The surface this binder covers is made almost entirely of loops, where arginines and prolines lie among leucine and tryptophan side chains. It belongs to a rhodanese domain-containing protein from Alphaproteobacteria, and the binder is a 68-residue minibinder. All structures and outcomes described here are predicted by a model, and none has been measured in an experiment.

Target sequence: MPRRRLAFLASALLLLAGAGEEVGWPEGGGFRTDDYRAPTPLTVPGGRTIDTQEARALFERRGAVWMDVLPAARRPEGLAPGALWRPSPRLGIPGSLWLPEAGGGALSPAVEAWFRDTLAGATGGDLGRPVVFYCLADCWRSWNAAKRAAGWGHREVLWYRDGTDGWEAAGLPTEVLHPAPGGP

Starting binder: QDYNFDDPEDEEALDRFFSQFSIRIQDGGSEESQMRWSRRFFRRRGKEDLYEKLKDYFRRVYRLYKGQ

Computed backbone of the complex, before any changes:
Amino acid sequence: MPRRRLAFLASALLLLAGAGEEVGWPEGGGFRTDDYRAPTPLTVPGGRTIDTQEARALFERRGAVWMDVLPAARRPEGLAPGALWRPSPRLGIPGSLWLPEAGGGALSPAVEAWFRDTLAGATGGDLGRPVVFYCLADCWRSWNAAKRAAGWGHREVLWYRDGTDGWEAAGLPTEVLHPAPGGP
Amino acid sequence: QDYNFDDPEDEEALDRFFSQFSIRIQDGGSEESQMRWSRRFFRRRGKEDLYEKLKDYFRRVYRLYKGQ
């Protein structure tokens, strides 16, 4: 057996591994279920990534549904009733529906139904209605929510990857958001 | 924690802190990583003394989230 064949096989394997590792989400098709601060891909399956300029233009024209999926700053269970806990309100894009639990990778049936029903209500059952999903910059939760909505058949899913970090950096207005009704 | 909140800048810093602290714990990471971030949060705002007074409380809150 020539040693050149072993070297070629090793080179071919490295080439294939290198090509596969250039994909932004190497496990393909799954939702992120932990480490939501890890770097996100630049794209989302079944949706389109938008920047702050496009998000601003959509906001000014109206007609899109805006979904904030940043988690709520929940009081931890077991914290004494008088213990110090006072998070700031969520400041989001005006007119957004806020679904704090909807960006998880693994949703309970109750949370999934709540997300799906709220989205259906907001779009009037129109799968062609544009829907923008956001949270912060580098936030897998908006990626998850966008992917899930696309999986339900929404055809105009927009992922605003920079979220309120980008929005506020551009000096654009925010408002206090409260969680949509019927949530956990 | 018997901290007096007569200083409005301290209260505002804590309100912002707890919003971010809660989300960061939910996003994962180790206790020590979270405590390092917490110290930086207050240091950048000139509030290191507030962090030093409350750091044991912040660890306790982290551990409640993690079920420890």

At the start, binder helix 1 runs along target residues L84 to S88, passes L70 to R74, and reaches Y36, R37 and R141. Binder helix 3 lies against target P76, G78, L79, L84 and W85. Each design is compared with its parent, the best design up to that point.

What does E11L/Y57H do to the starting binder? Predicted binding is improved. In helix 1, E11 forms a salt bridge with target R86, whereas leucine rests against that arginine, whose long side chain offers nonpolar surface as well as charge. In helix 3, histidine keeps the tyrosine's packing and backbone hydrogen bond with target L84 but no longer reaches L79. Binder D27 also loses its salt bridge to target R37. Neither mutation can be credited alone, and both pass into the new parent.

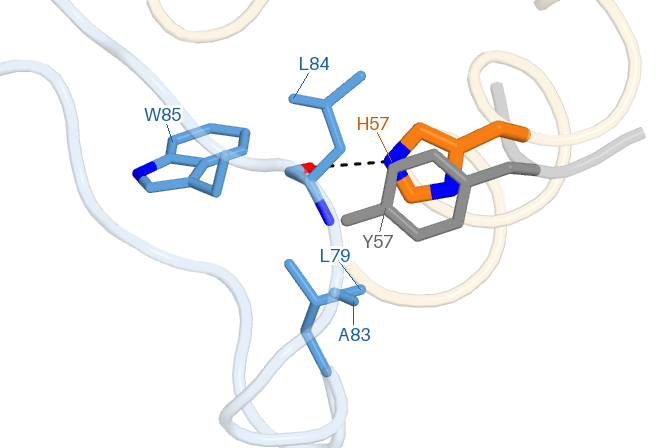
Y57H is shown beside target L79, A83, L84 and W85, with the old side chain gray, the new one orange and target residues blue. Here and below, any dashes link polar atoms that lie close in one sampled model; the discussion ignores those that don't recur across predictions.

How does L11F/L54I compare? It is expected to be a weaker binder, so the parent stays. Phenylalanine lies against target R86 as leucine does, but isoleucine at position 54 in helix 3 loses steady contact with target L84. Branching nearer the backbone may shorten its reach, though F11 could also contribute.

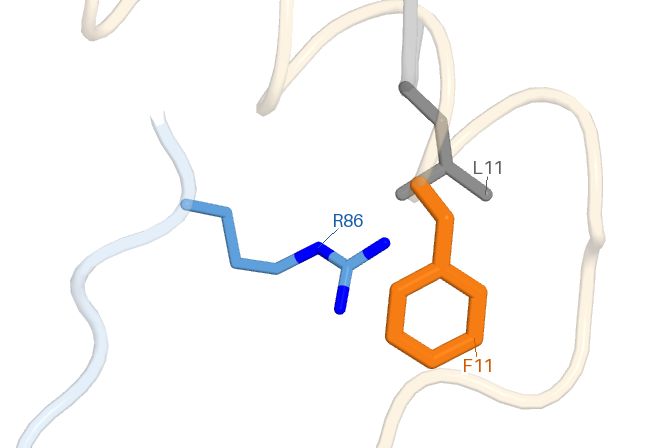
Binder mutation L11F is shown next to target R86.

What happens with H57I? Predicted binding is much weaker, and the mutation is dropped. The parent's histidine touches target L84 and hydrogen-bonds to its backbone, while the variant cannot be placed reliably on the target. Tyrosine and histidine can both make that bond and isoleucine cannot, which suggests this position needs a polar group.

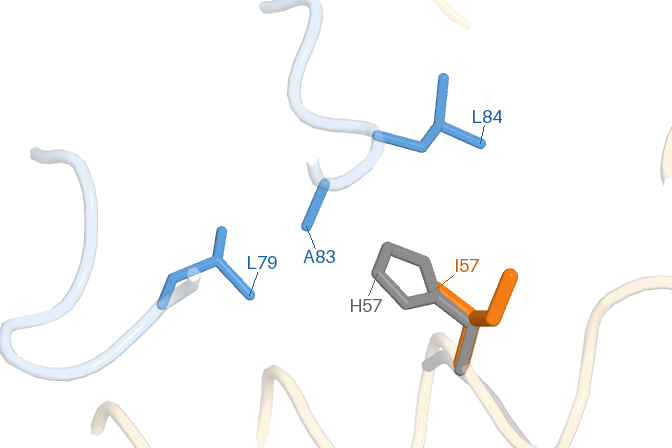
H57I is overlaid on the parent's pose near target L79, A83 and L84.

And V61I, in the same helix? This mutation is predicted to be advantageous and joins the parent. Both valine and isoleucine sit against target W85. Isoleucine adds a carbon while keeping valine's branched shape, so it plausibly fills the space beside the tryptophan ring more snugly.

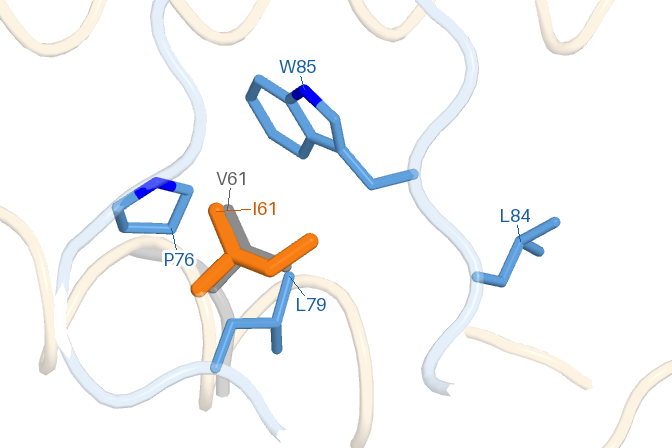
V61I is shown among target P76, L79, L84 and W85.

What is the effect of L54F? Predicted binding is essentially unchanged, and the parent keeps leucine. Either side chain touches target L84, so there seems to be room for a ring here but little to gain from one.

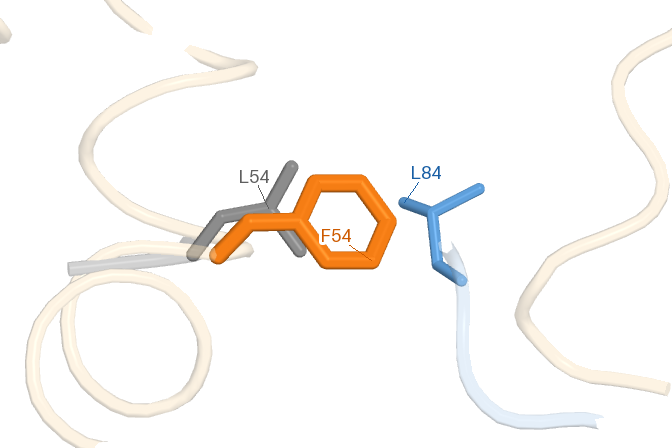
L54F is shown beside target L84.

How does I61F/L64R fare? The pair is predicted to be severely damaging and is set aside. In the parent's helix 3, I61 meets target W85 and L64 covers target P76, G78 and L79. The variant has no dependable bound structure to inspect. A rigid ring may crowd position 61, arginine may bring charge onto a nonpolar patch, or both.

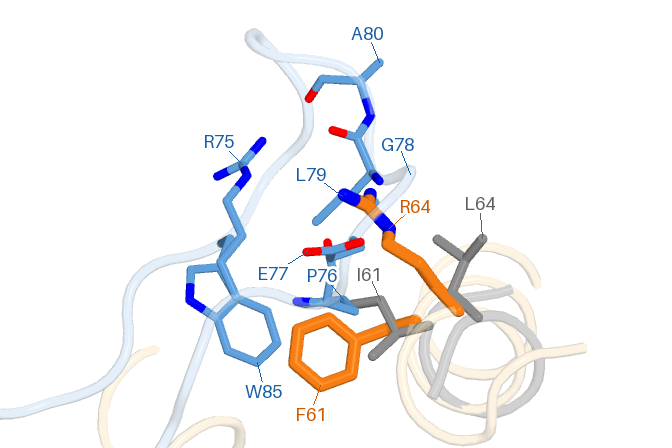
I61F/L64R is laid onto the parent's pose, with target R75 through A80 and W85.

What about L11F/R24L, both in helix 1? This design is expected to be a far weaker binder and is not kept. Parent L11 leans on target R86, and R24 lies close to the like-charged target R37. Removing that repulsion might seem helpful, yet no convincing binding arrangement emerges, so contacts cannot explain the loss. Both designs containing L11F fall behind their parents, but neither isolates it.

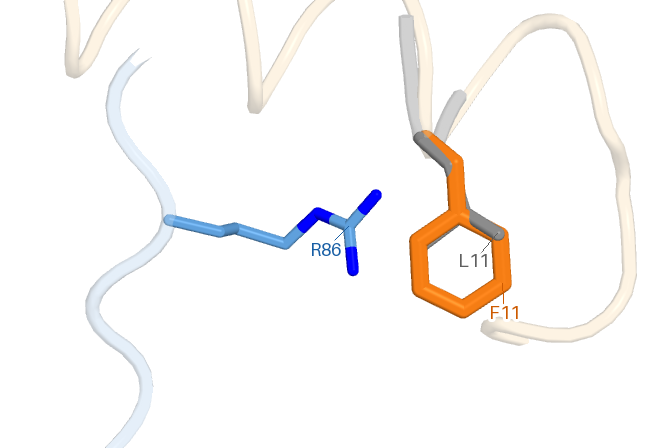
L11F is superimposed on the parent's pose beside target R86.

Where does I61M lead? Predicted binding is sharply reduced, so isoleucine stays. Methionine still touches target W85 and also reaches P76. Elsewhere, however, binder L14, F18 and Y65 lose their packing against target L84, P87 and W85, respectively. The longer, unbranched chain may shift the surrounding fit, costing more than its new contact provides.

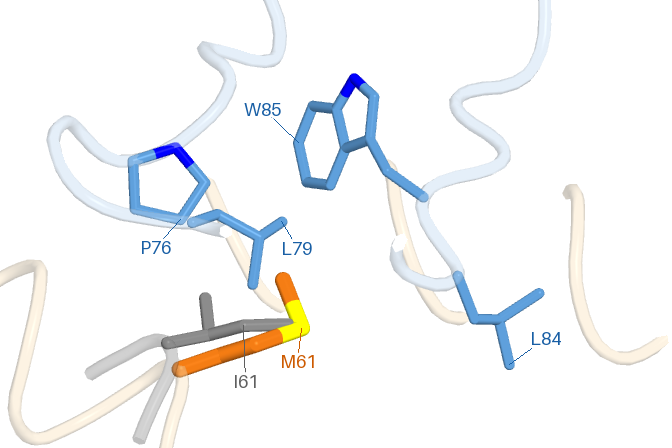
I61M is shown with target P76, L79, L84 and W85.

What follows from F18W/S22E in helix 1? Predicted binding is far weaker, and the parent stands. F18 normally lies along target L84, W85, R86 and P87, with little S22 tucked against target A73 and W85. The variant's position on the target is uncertain. Both replacements are larger, so crowding is a reasonable guess, though either could be responsible.

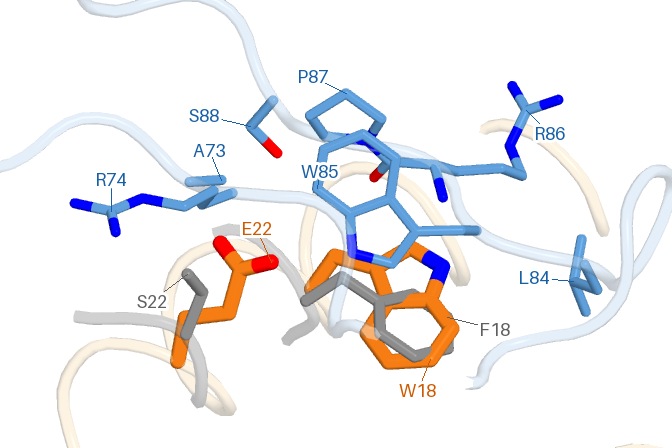
F18W/S22E is shown near target A73, R74 and L84 through S88.

How does the single mutation F18N turn out? It is predicted to be highly damaging and is discarded. Asparagine only grazes the target stretch from L84 to P87 that phenylalanine covers, and binder Y3 and L54 lose contact with target L84. A small polar group apparently cannot replace the ring's broad nonpolar face.

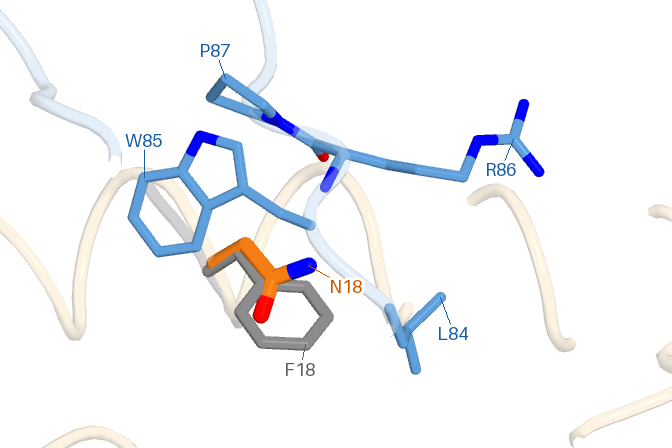
F18N is shown alongside target L84, W85, R86 and P87.

What does F18Q/Y65F bring? Predicted binding is greatly reduced, and neither mutation is retained. Glutamine hydrogen-bonds to the backbone of target L84 and R86, but keeps the old ring's packing only at W85. In helix 3, removing the Y65 hydroxyl removes its hydrogen bond to the target R74 backbone, and F65 touches target R74 and P76 while leaving W85. The new polar bonds seem unable to repay these combined losses.

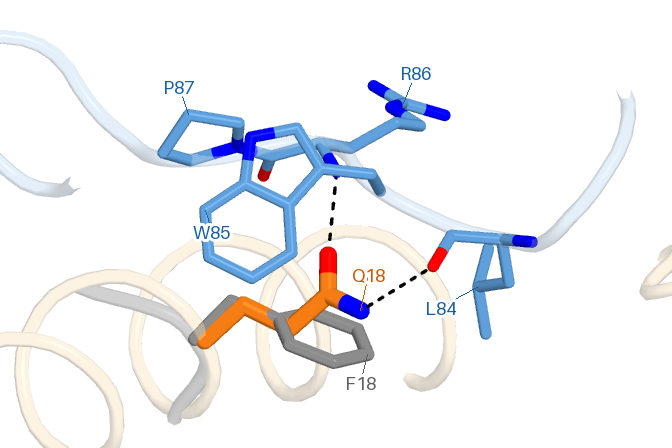
F18Q is shown against target L84 through P87.

And S19Y/K53L? This design is expected to be a stronger binder and becomes the parent. In helix 1, serine's hydrogen bond to the target S88 backbone gives way to a tyrosine that nestles among target L70, A73, P89 and R90 and bonds to the P71 backbone. Binder L14 loses contact with target L84, and D15 loses a hydrogen bond to target S88. Position 53 in helix 3 has no lasting target contact before or after, so tyrosine's wider coverage is the likelier explanation, although it is not tested alone.

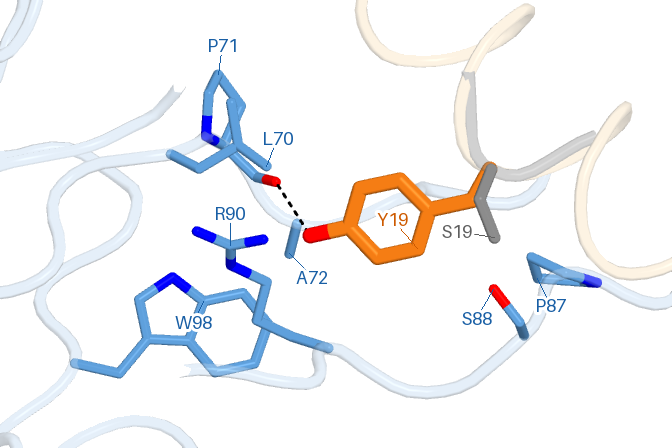
S19Y is shown with target L70, P71, A72, P87, S88, R90 and W98.

What comes of D15H/F18V? Predicted binding is weaker, so the parent is retained. Histidine keeps the backbone hydrogen bond to target S88 but trades aspartate's salt bridge with target R86 for packing. Valine touches target W85, R86 and P87 but misses L84. Nearby contacts rearrange too: binder L14 gains target L84, for example, while F5 loses it. The missing charge, the smaller side chain at 18, or both may account for the decline.

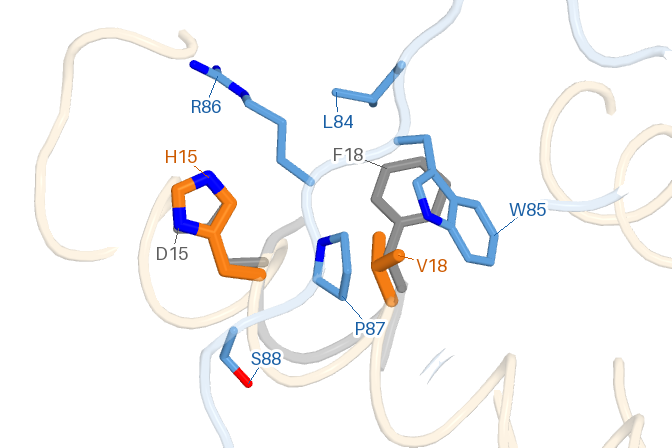
D15H/F18V is shown along target L84 through S88.

Does I23L make a difference? It is predicted to be tolerated, with no clear gain, and isoleucine remains. Both isomers rest on target L70 and P71 from helix 1. Other contacts shift: binder S22 loses its hydrogen bond to the target R74 backbone, while R24 no longer sits near target R37. Such changes may roughly cancel.

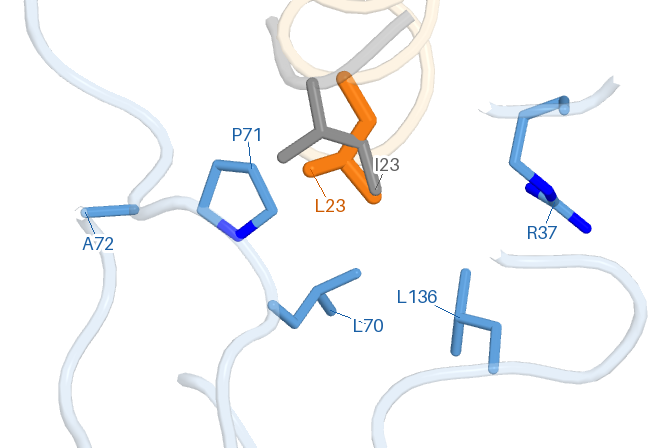
I23L is shown near target R37, L70, P71, A72 and L136.

How does D2N/Y19G perform? Predicted binding is reduced, and the pair is not adopted. Position 2, in a binder loop, makes no steady target contact either way. Glycine gives up tyrosine's packing and its bond to the target P71 backbone, merely brushing target A73, P87 and S88. That loss, perhaps with glycine's tendency to loosen helices, is the probable cause.

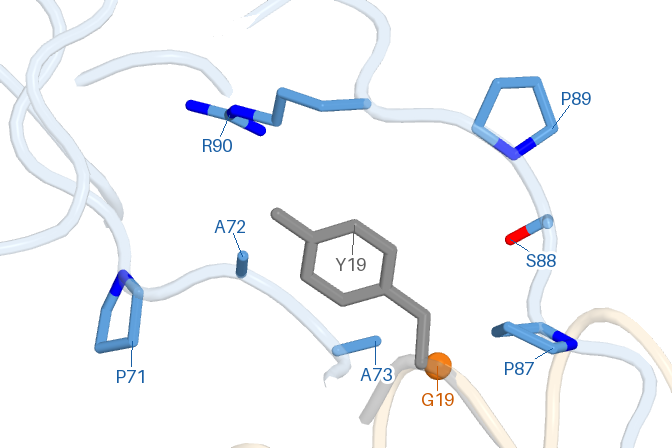
Y19G is shown with target P71 through A73 and P87 through R90.

The best design overall is E11L/S19Y/K53L/Y57H/V61I, whose predicted binding is much stronger than that of the starting binder and whose interface is modelled with confidence.

Final binder: QDYNFDDPEDLEALDRFFYQFSIRIQDGGSEESQMRWSRRFFRRRGKEDLYELLKDHFRRIYRLYKGQ

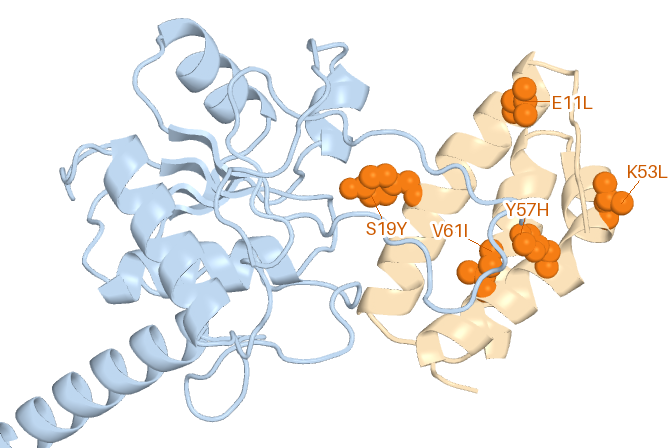
The whole final complex is shown with the target pale blue, the binder pale orange and side chains that differ from the start as orange spheres.

For this target, the predictions favor closely fitted nonpolar side chains together with hydrogen bonds to exposed loop backbone. On binder helix 1, that means phenylalanine at 18 across target L84 to P87, and tyrosine at 19 reaching target L70, P71 and R90. Isoleucine or leucine serves at 23. The best design also has L11 and D15 against target R86, a small serine at 22, and D27 paired with target R141, although none of these is tested alone.

On binder helix 3, the predictions favor a hydrogen-bonding ring such as histidine at 57 and isoleucine at 61, engaging target L84 and W85, with leucine or phenylalanine at 54. Binder L64 and Y65 cover the target loop from R74 to L79. The clearest things to avoid are a small polar residue at 18, isoleucine at 57 and methionine at 61. Paired mutations also argue, less directly, against glycine at 19, phenylalanine at 11 or 61, extra bulk at 18 and 22, and arginine at 64.